Target, a DUF3592 domain-containing protein from Sphingobacteriaceae (possibly one domain of it): MSKKRKRGGDPIFGNWKIHLGTILILFLVGRFIYGASEKTIENYRLANNGKLSNGIVTSRMKVGGKGTISIEYSFQVNHVKYIGQTTNEGYEIGDSLYVIYLPKKPMINRSYTFIKKNYTTHIAP

Starting design, a 64-residue minibinder: MIKELLKIIIEIINLDDDLKTYKLIKKVMKITNFKYEKEILKFLKKIAEFSDPKVLKVIEDDLD

In silico complex, binder last:
Amino acid sequence: MSKKRKRGGDPIFGNWKIHLGTILILFLVGRFIYGASEKTIENYRLANNGKLSNGIVTSRMKVGGKGTISIEYSFQVNHVKYIGQTTNEGYEIGDSLYVIYLPKKPMINRSYTFIKKNYTTHIAP
Amino acid sequence: MIKELLKIIIEIINLDDDLKTYKLIKKVMKITNFKYEKEILKFLKKIAEFSDPKVLKVIEDDLD
Repeated sequence: MSKKRKRGGDPIFGNWKIHLGTILILFLVGRFIYGASEKTIENYRLANNGKLSNGIVTSRMKVGGKGTISIEYSFQVNHVKYIGQTTNEGYEIGDSLYVIYLPKKPMINRSYTFIKKNYTTHIAP
Repeated sequence: MIKELLKIIIEIINLDDDLKTYKLIKKVMKITNFKYEKEILKFLKKIAEFSDPKVLKVIEDDLD
């Protein structure tokens, strides 16, 4: 019928729930931006100084509430195994993909497709 | 609602990756019935495009 109204003795508390939620959302968005900035810097370094390796898909995992598929891959640098993740629902376990990694820190790696798509120096074509 | 928000603040202490942060943003928006959920998700998607393909795909699926 009418909007729920508890006017008697609730003037400031009537709005604070909305404001608290909004402030929390903004804080978390800021936290997300901070984390994304760290990864963006890594991606820039990969695009400029990364080396390619051939990775093999080792698992598929469900992430998120909508059944989104993430894949895990492995590759080797100097006989040391490293792991990374990406998404492409077309990959199956055992498939290969190009992985780009930092030679001094191969734990920092991404799929080559992702880096080439978003950071490639082939911007002219 | 207040108790749920306080519990979420405690979960913030345990944030250690971007996917968890994204999921917590969605949780808070649902609890507070946030009016602009789609706009927030679109913004986070643009941020994720340059950072993390896993998080990007999760956000894209949620927008569908």

The site has two main parts. A largely hydrophobic helical stretch of the target, including Leu24, Ile25, Leu28, Val29 and Phe32, lies mostly against the binder's first three helices, with target Lys39 farther along. The binder's fourth helix reaches a more polar surface of target strands bearing Val63, Thr68, Ser70 and Gln85.

All structures and outcomes here come from computation, and none from experiment. Each variant is built from the best design so far, the incumbent, and compared with it. Mutations always refer to the binder.

Problem: How does Val28→Ile/Lys54→Ile compare with the starting design?

Solution: Predicted affinity is higher, and both mutations are carried forward. In helix 4, binder Lys54 rests against target Val63 and Ser70 and hydrogen-bonds to Gln85, whereas isoleucine lies across target Ser70, Gln85, Thr86 and Thr87. A branched nonpolar side chain may suit the carbon portions of these polar residues. Binder position 28 still touches target Leu24 and Ile25, and binder Lys23 gains a hydrogen bond to the target's Val63 backbone. Neither mutation can be credited alone.

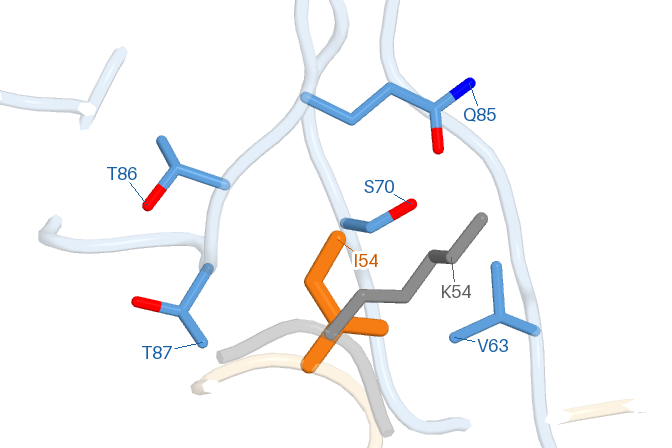
Lys54→Ile, with the old side chain gray, the new one orange, and target Val63, Ser70, Gln85, Thr86 and Thr87 blue. Only one of the repeated predictions is pictured each time, with dashes for its possible hydrogen bonds; only those that persist from model to model count as bonds in the text.

Problem: What does Tyr22→Trp/Ile25→Leu do in helix 2?

Solution: The variant is predicted to bind more weakly. Binder Tyr22 sits against target Phe32, which the larger tryptophan only grazes. The leucine keeps target Leu28 and Val29 and adds target Ile25, but binder Asp18 and Phe43 lose their contacts with target Phe32 and Val29, respectively. Shape seems to matter here as well as hydrophobicity.

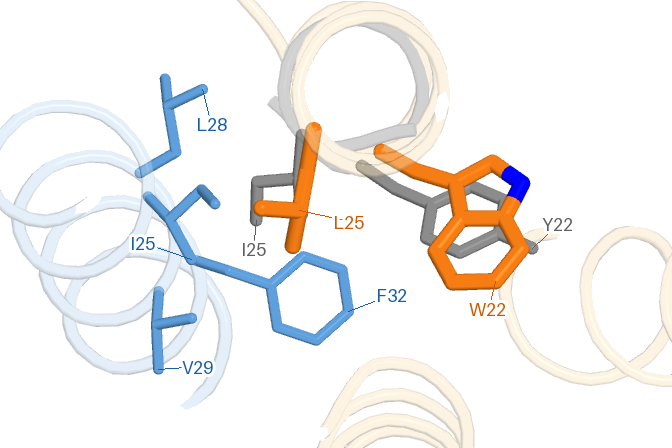
Ile25→Leu and Tyr22→Trp beside target Ile25, Leu28, Val29 and Phe32.

Problem: How does Asp18→Gln/Pro53→Phe fare?

Solution: Predicted affinity falls. Binder Asp18, in helix 2, forms a salt bridge with target Lys39, where glutamine makes a neutral hydrogen bond. The phenylalanine keeps the proline's contact with target Phe114 and adds Thr87, but may shape the start of helix 4 less well than the rigid proline. Contacts elsewhere shift both ways, leaving the cause open.

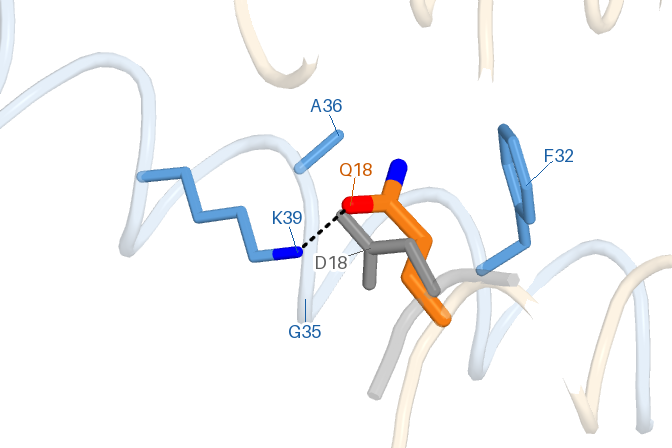
Asp18→Gln with target Phe32, Gly35, Ala36 and Lys39.

Problem: What follows from Phe34→Trp/Ile54→Glu?

Solution: Predicted affinity is far lower. Either ring at binder loop position 34 touches target Thr22 and Ile25. The glutamate meets target Val63 and hydrogen-bonds to Ser70, but gives up the isoleucine's spread over Gln85, Thr86 and Thr87. Lost packing and the cost of drawing a charge out of water are plausible causes, although the tryptophan may contribute.

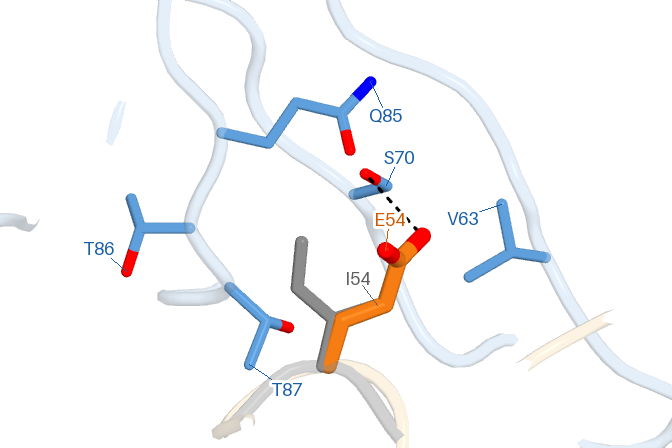
Ile54→Glu among target Val63, Ser70, Gln85, Thr86 and Thr87.

Problem: Where does Thr21→Leu/Asp52→Trp stand against the incumbent?

Solution: It is predicted to bind much more weakly. The leucine, in helix 2, adds target Leu28 to the threonine's contacts with Arg31 and Phe32. Binder Asp52, in the loop before helix 4, has a salt bridge to target Lys39, while tryptophan merely brushes target Phe114. Binder Asp18 also loses its packing and its own bridge, so the added bulk may disturb the whole arrangement around that lysine.

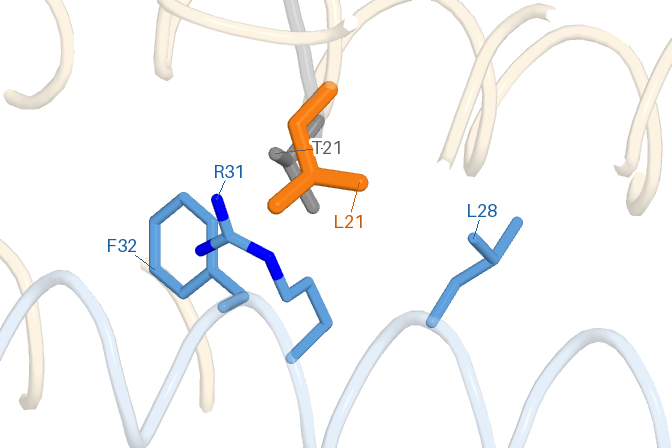
Thr21→Leu next to target Leu28, Arg31 and Phe32.

Problem: What is the effect of Asp18→His/Leu24→Trp?

Solution: Predicted affinity is lower. The histidine touches target Phe32, Gly35, Ala36 and Lys39 and hydrogen-bonds to the Phe32 backbone, but lacks the aspartate's salt bridge. Farther along helix 2, tryptophan meets target Leu28 just as leucine does, so its size brings no new partner. Either ring could be an awkward fit.

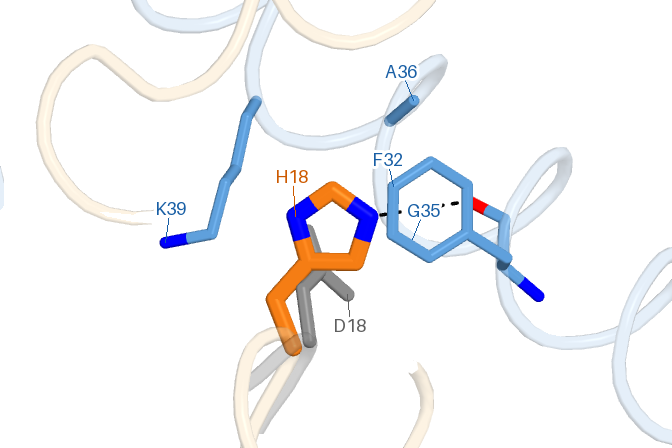
Asp18→His facing target Phe32, Gly35, Ala36 and Lys39.

Problem: What happens with Thr32→Gln/Lys57→Gln?

Solution: Predicted affinity is about the same, and the incumbent stays. In helix 2, binder Gln32 reaches target Gly21, which the shorter threonine only skims. In helix 4, glutamine lies against target Thr68 as lysine does, suggesting that this contact needs no positive charge.

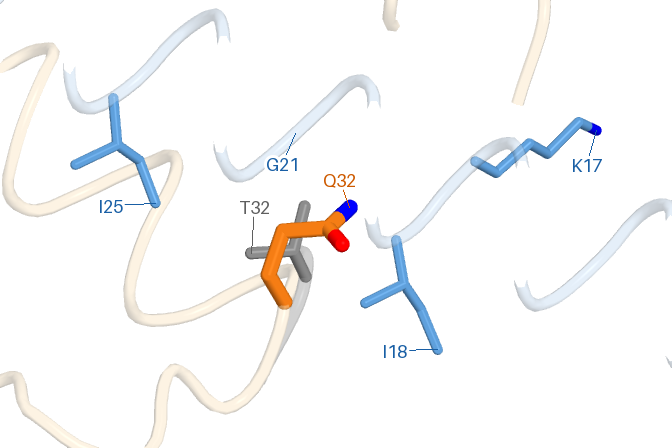
Thr32→Gln near target Lys17, Ile18, Gly21 and Ile25.

Problem: How does the design respond to Ile25→Phe/Asp62→Trp?

Solution: Predicted affinity falls sharply. The phenylalanine retains target Leu28 and Val29 and adds target Ile25, while the tryptophan in helix 4 settles against target Lys66, which aspartate hardly reaches. However, binder Asp18, Thr21 and Lys23 each lose a contact. A ring at position 25 may push helix 2 out of place, though the tryptophan's share is unknown.

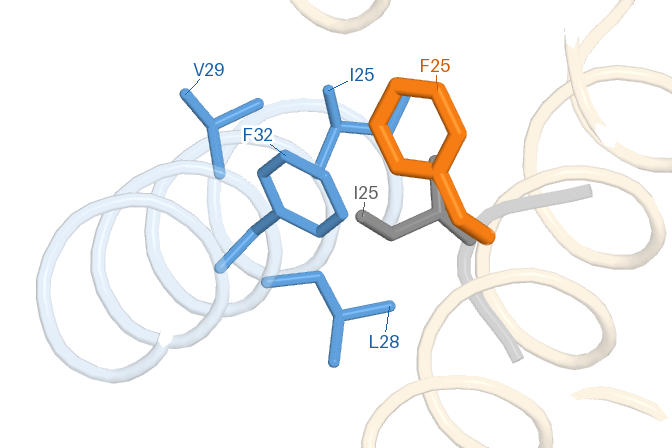
Ile25→Phe with target Ile25, Leu28, Val29 and Phe32.

Problem: What comes of Leu15→Phe/Ile54→Asp?

Solution: This variant is predicted to bind far more weakly. Binder loop position 15 exchanges a backbone hydrogen bond to target Arg31 for packing against it. The aspartate touches target Thr86 and hydrogen-bonds to Thr87 but leaves Ser70 and Gln85, and binder Phe50 loses its backbone hydrogen bond to target Asn43. As with glutamate, polar bonds at position 54 seem a poor replacement for nonpolar coverage.

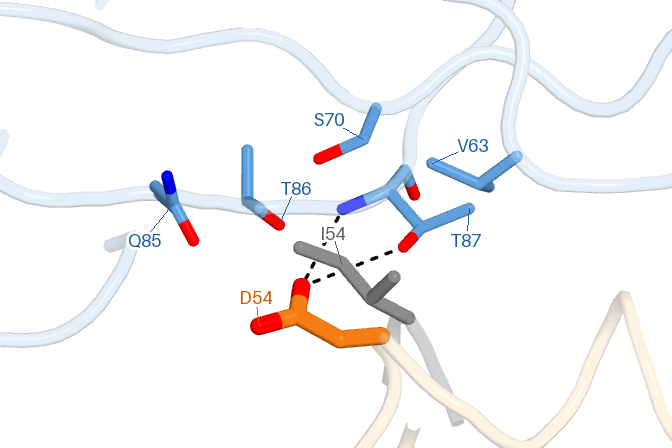
Ile54→Asp beside target Val63, Ser70, Gln85, Thr86 and Thr87.

Problem: How does Ile8→Leu/Glu49→Tyr compare?

Solution: Predicted affinity holds roughly level, and neither mutation is kept. The leucine in helix 1 firms up a marginal contact with target Leu24. The tyrosine in helix 3 hydrogen-bonds to target Asn118, which glutamate scarcely meets. Such a bond may gain little if it simply replaces one with water.

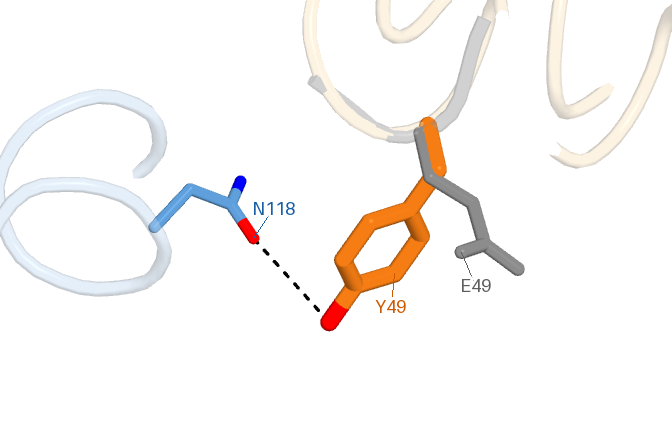
Glu49→Tyr and target Asn118.

Problem: What about the pairing Ile8→Leu/Asp62→Leu?

Solution: Predicted affinity is essentially unchanged, so the incumbent remains. The leucines turn glancing contacts with target Leu24 and Lys66 into closer packing, without evident benefit. Binder Lys23 loses its hydrogen bond to the target's Val63 backbone, which suggests that this bond is dispensable.

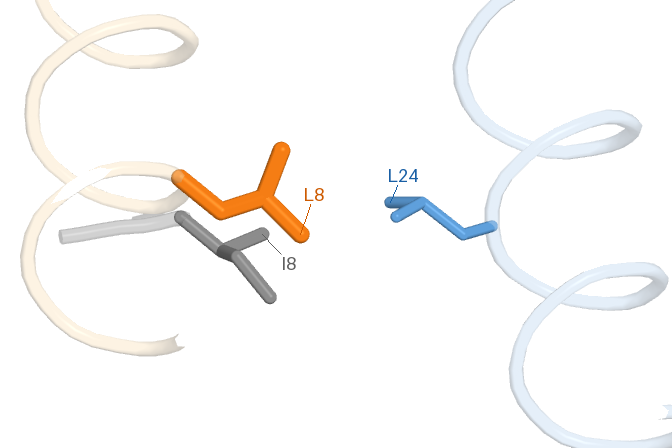
Ile8→Leu and target Leu24.

Problem: What does Asp18→Glu/Ile28→Ala do?

Solution: The variant is predicted to bind more tightly and becomes the incumbent, carrying both mutations along with Ile54. Glutamate keeps the salt bridge to target Lys39 and the contact with Phe32, and its longer chain lies along target Ala36 and Lys39 instead of Gly35. Alanine keeps target Ile25 but releases Leu24, while binder Met1, Leu5 and Ile8 gain contacts with target Lys17, Gly21 and Leu24, respectively. The smaller residue may let helix 1 settle closer, but the two contributions cannot be separated.

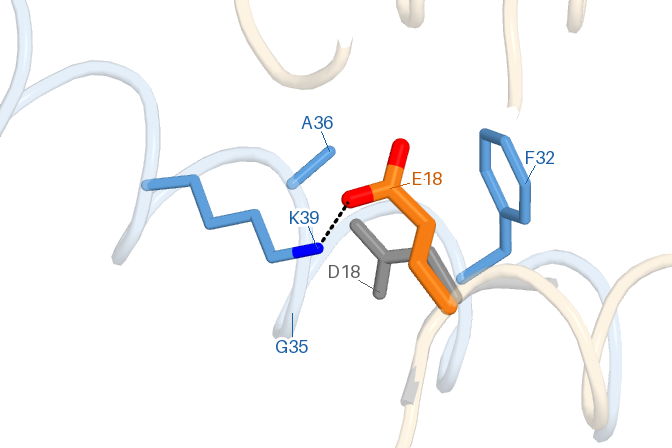
Asp18→Glu alongside target Phe32, Gly35, Ala36 and Lys39.

Problem: How does Glu18→Asn/Ile47→Asn fare against this incumbent?

Solution: Predicted affinity is about equal, and the variant is not adopted. Binder Asn18 touches target Phe32 and Gly35 and hydrogen-bonds to the Phe32 backbone. In helix 3, binder Asn47 keeps target Phe32 but loses Ile33. Both salt bridges to target Lys39 disappear, so they do not look essential. The contacts do not clearly explain why these losses are tolerated.

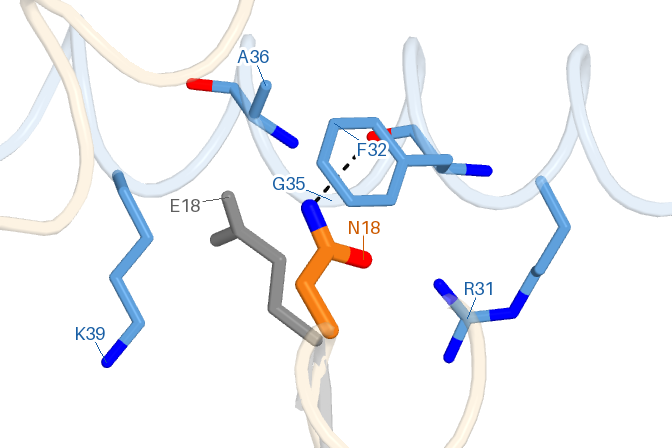
Glu18→Asn with target Arg31, Phe32, Gly35, Ala36 and Lys39.

Problem: What results from Ile12→Met/Lys23→Glu?

Solution: There is no appreciable change in predicted affinity, and the incumbent stands. The flexible methionine in helix 1 preserves hydrophobic contact with target Phe27 and Leu28 and adds Leu24. Binder position 23 only brushes target Gly64 with either side chain, which may be why it accepts a charge reversal.

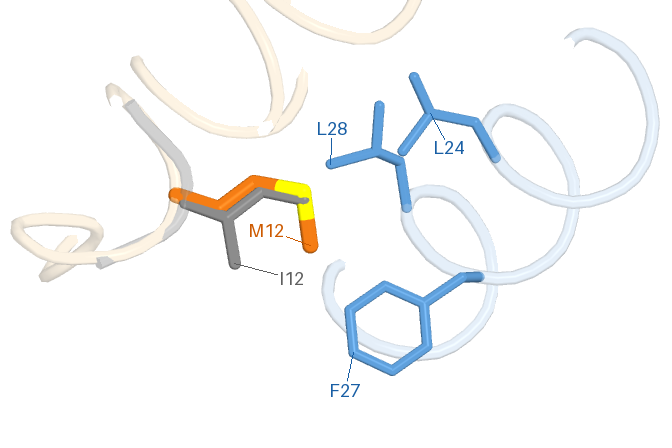
Ile12→Met by target Leu24, Phe27 and Leu28.

Problem: Where does Met29→Phe/Asp62→Ile land?

Solution: Its predicted affinity is lower. In helix 2, phenylalanine meets target Ile25 as methionine does, and the new isoleucine closes on target Lys66. Binder Ile9 loses target Leu24. A rigid ring may adapt less well than methionine, or a β-branched residue may suit helix 4 poorly, but the contacts do not settle it.

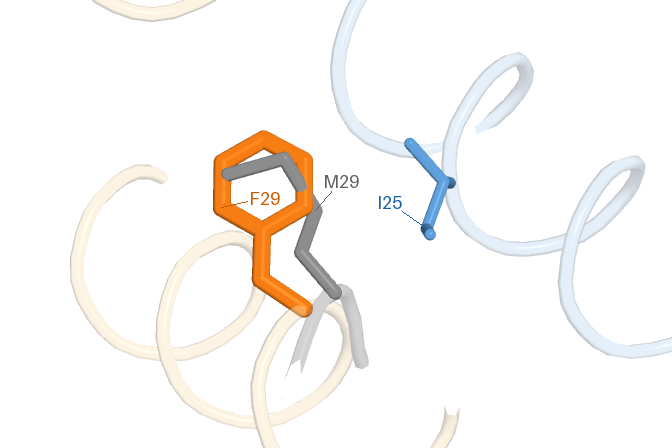
Met29→Phe and target Ile25.

Problem: What is the effect of Ile2→Ser/Ile59→Phe?

Solution: The design is predicted to bind more weakly. Binder Ile2, at the start of helix 1, leans on target Lys17, whereas the small, polar serine finds no lasting partner. The phenylalanine in helix 4 engages target Phe32 more fully than isoleucine, but binder Ile25 loses that same ring, so the new contact may just displace an old one.

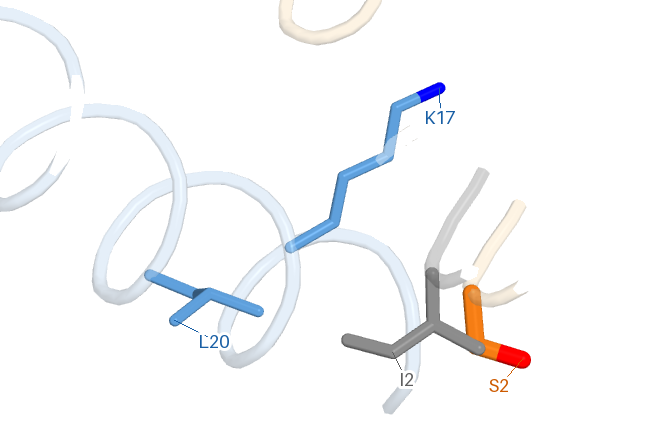
Ile2→Ser near target Lys17 and Leu20.

Problem: What happens with Phe34→His/Ile54→Ala?

Solution: Predicted affinity falls steeply. Histidine maintains the loop's contact with target Ile25, though with a more polar ring. Alanine loses the isoleucine's hold on target Ser70, Gln85 and Thr86 and only skims Thr68 and Thr87. Since alanine is uncharged, missing packing could be the common weakness of the replacements for binder Ile54, although each comes with a second mutation.

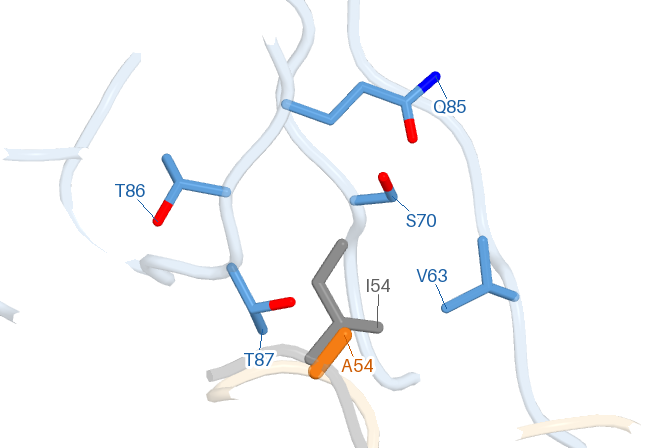
Ile54→Ala among target Val63, Ser70, Gln85, Thr86 and Thr87.

Problem: How does Met1→Arg/Ile59→Pro compare?

Solution: Predicted affinity is much lower. Binder Met1 lies against target Lys17 and Ile18, while arginine makes no stable contact, perhaps repelled by the lysine. The proline touches target Lys66 but lacks the backbone hydrogen a helix needs, and may distort helix 4. Binder Leu5, Thr21 and Ile25 lose contacts as others form, consistent with a wider shift.

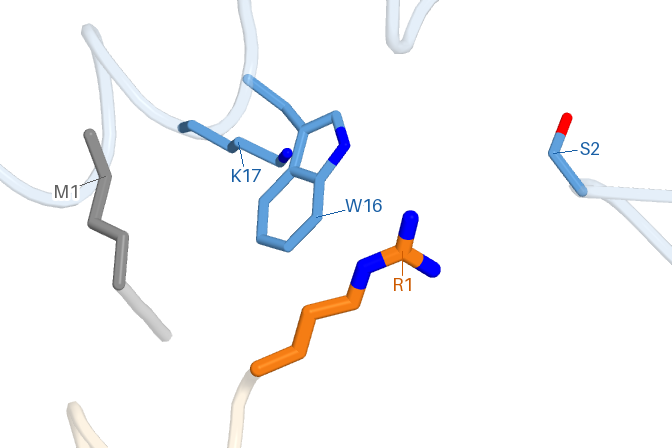
Met1→Arg, with the old binder overlaid on the new pose, near target Ser2, Trp16 and Lys17.

Problem: What does Val55→Met/Lys57→Ser do in helix 4?

Solution: Predicted affinity stays much the same, and neither mutation is retained. Methionine touches target Phe32 as valine does. Serine gives up the lysine's contact with target Thr87 but hydrogen-bonds to Thr68 through both side chain and backbone, so gains and losses may cancel.

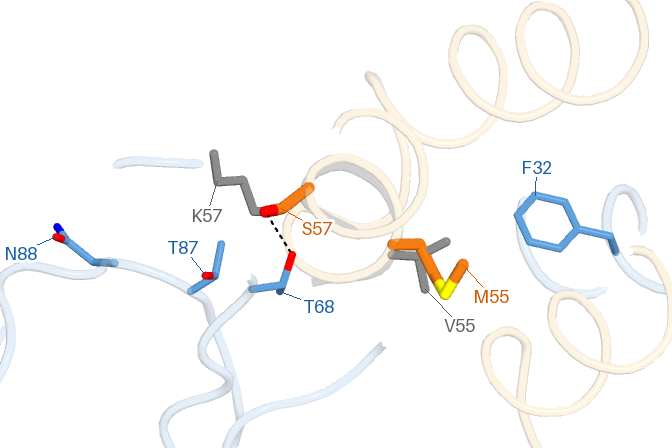
Lys57→Ser and Val55→Met with target Phe32, Thr68, Thr87 and Asn88.

The best design overall carries Asp18→Glu/Val28→Ala/Lys54→Ile. Its predicted affinity is higher than that of the starting design, and its interface is modelled with confidence.

Final design: MIKELLKIIIEIINLDDELKTYKLIKKAMKITNFKYEKEILKFLKKIAEFSDPIVLKVIEDDLD

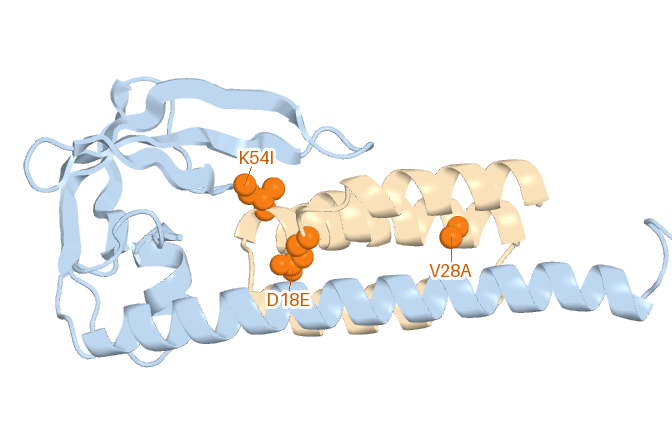
The final complex, with the target pale blue, the binder pale orange and the side chains that differ from the start shown as orange spheres.

Against this target, the predictions favor a closely fitted hydrophobic face along the helical stretch. Binder Met1 and Ile2 cover target Lys17, while binder Ile12, Tyr22, Leu24, Ile25, Met29, Phe34 and Phe43 line the surface from target Ile25 to Ile33, with a small alanine at binder position 28. On the strands, they favor a substantial nonpolar side chain at binder position 54, where designs with isoleucine outrank those with lysine, glutamate, aspartate or alanine. Near target Lys39, the favored design has Glu18 and Asp52, although a variant with asparagine at 18 does about as well. Binder positions 8, 12, 23, 32, 47, 49, 55 and 57 appear to tolerate the substitutions tried.

The predictions disfavor variants that put larger aromatic rings on the contact face of helix 2 or at positions 52 and 53, polar residues at positions 1 and 2, or proline within helix 4. Because the mutations come in pairs, each of these preferences is an inference. Across them, an added contact seldom raises predicted affinity when it comes at the expense of packing already in place.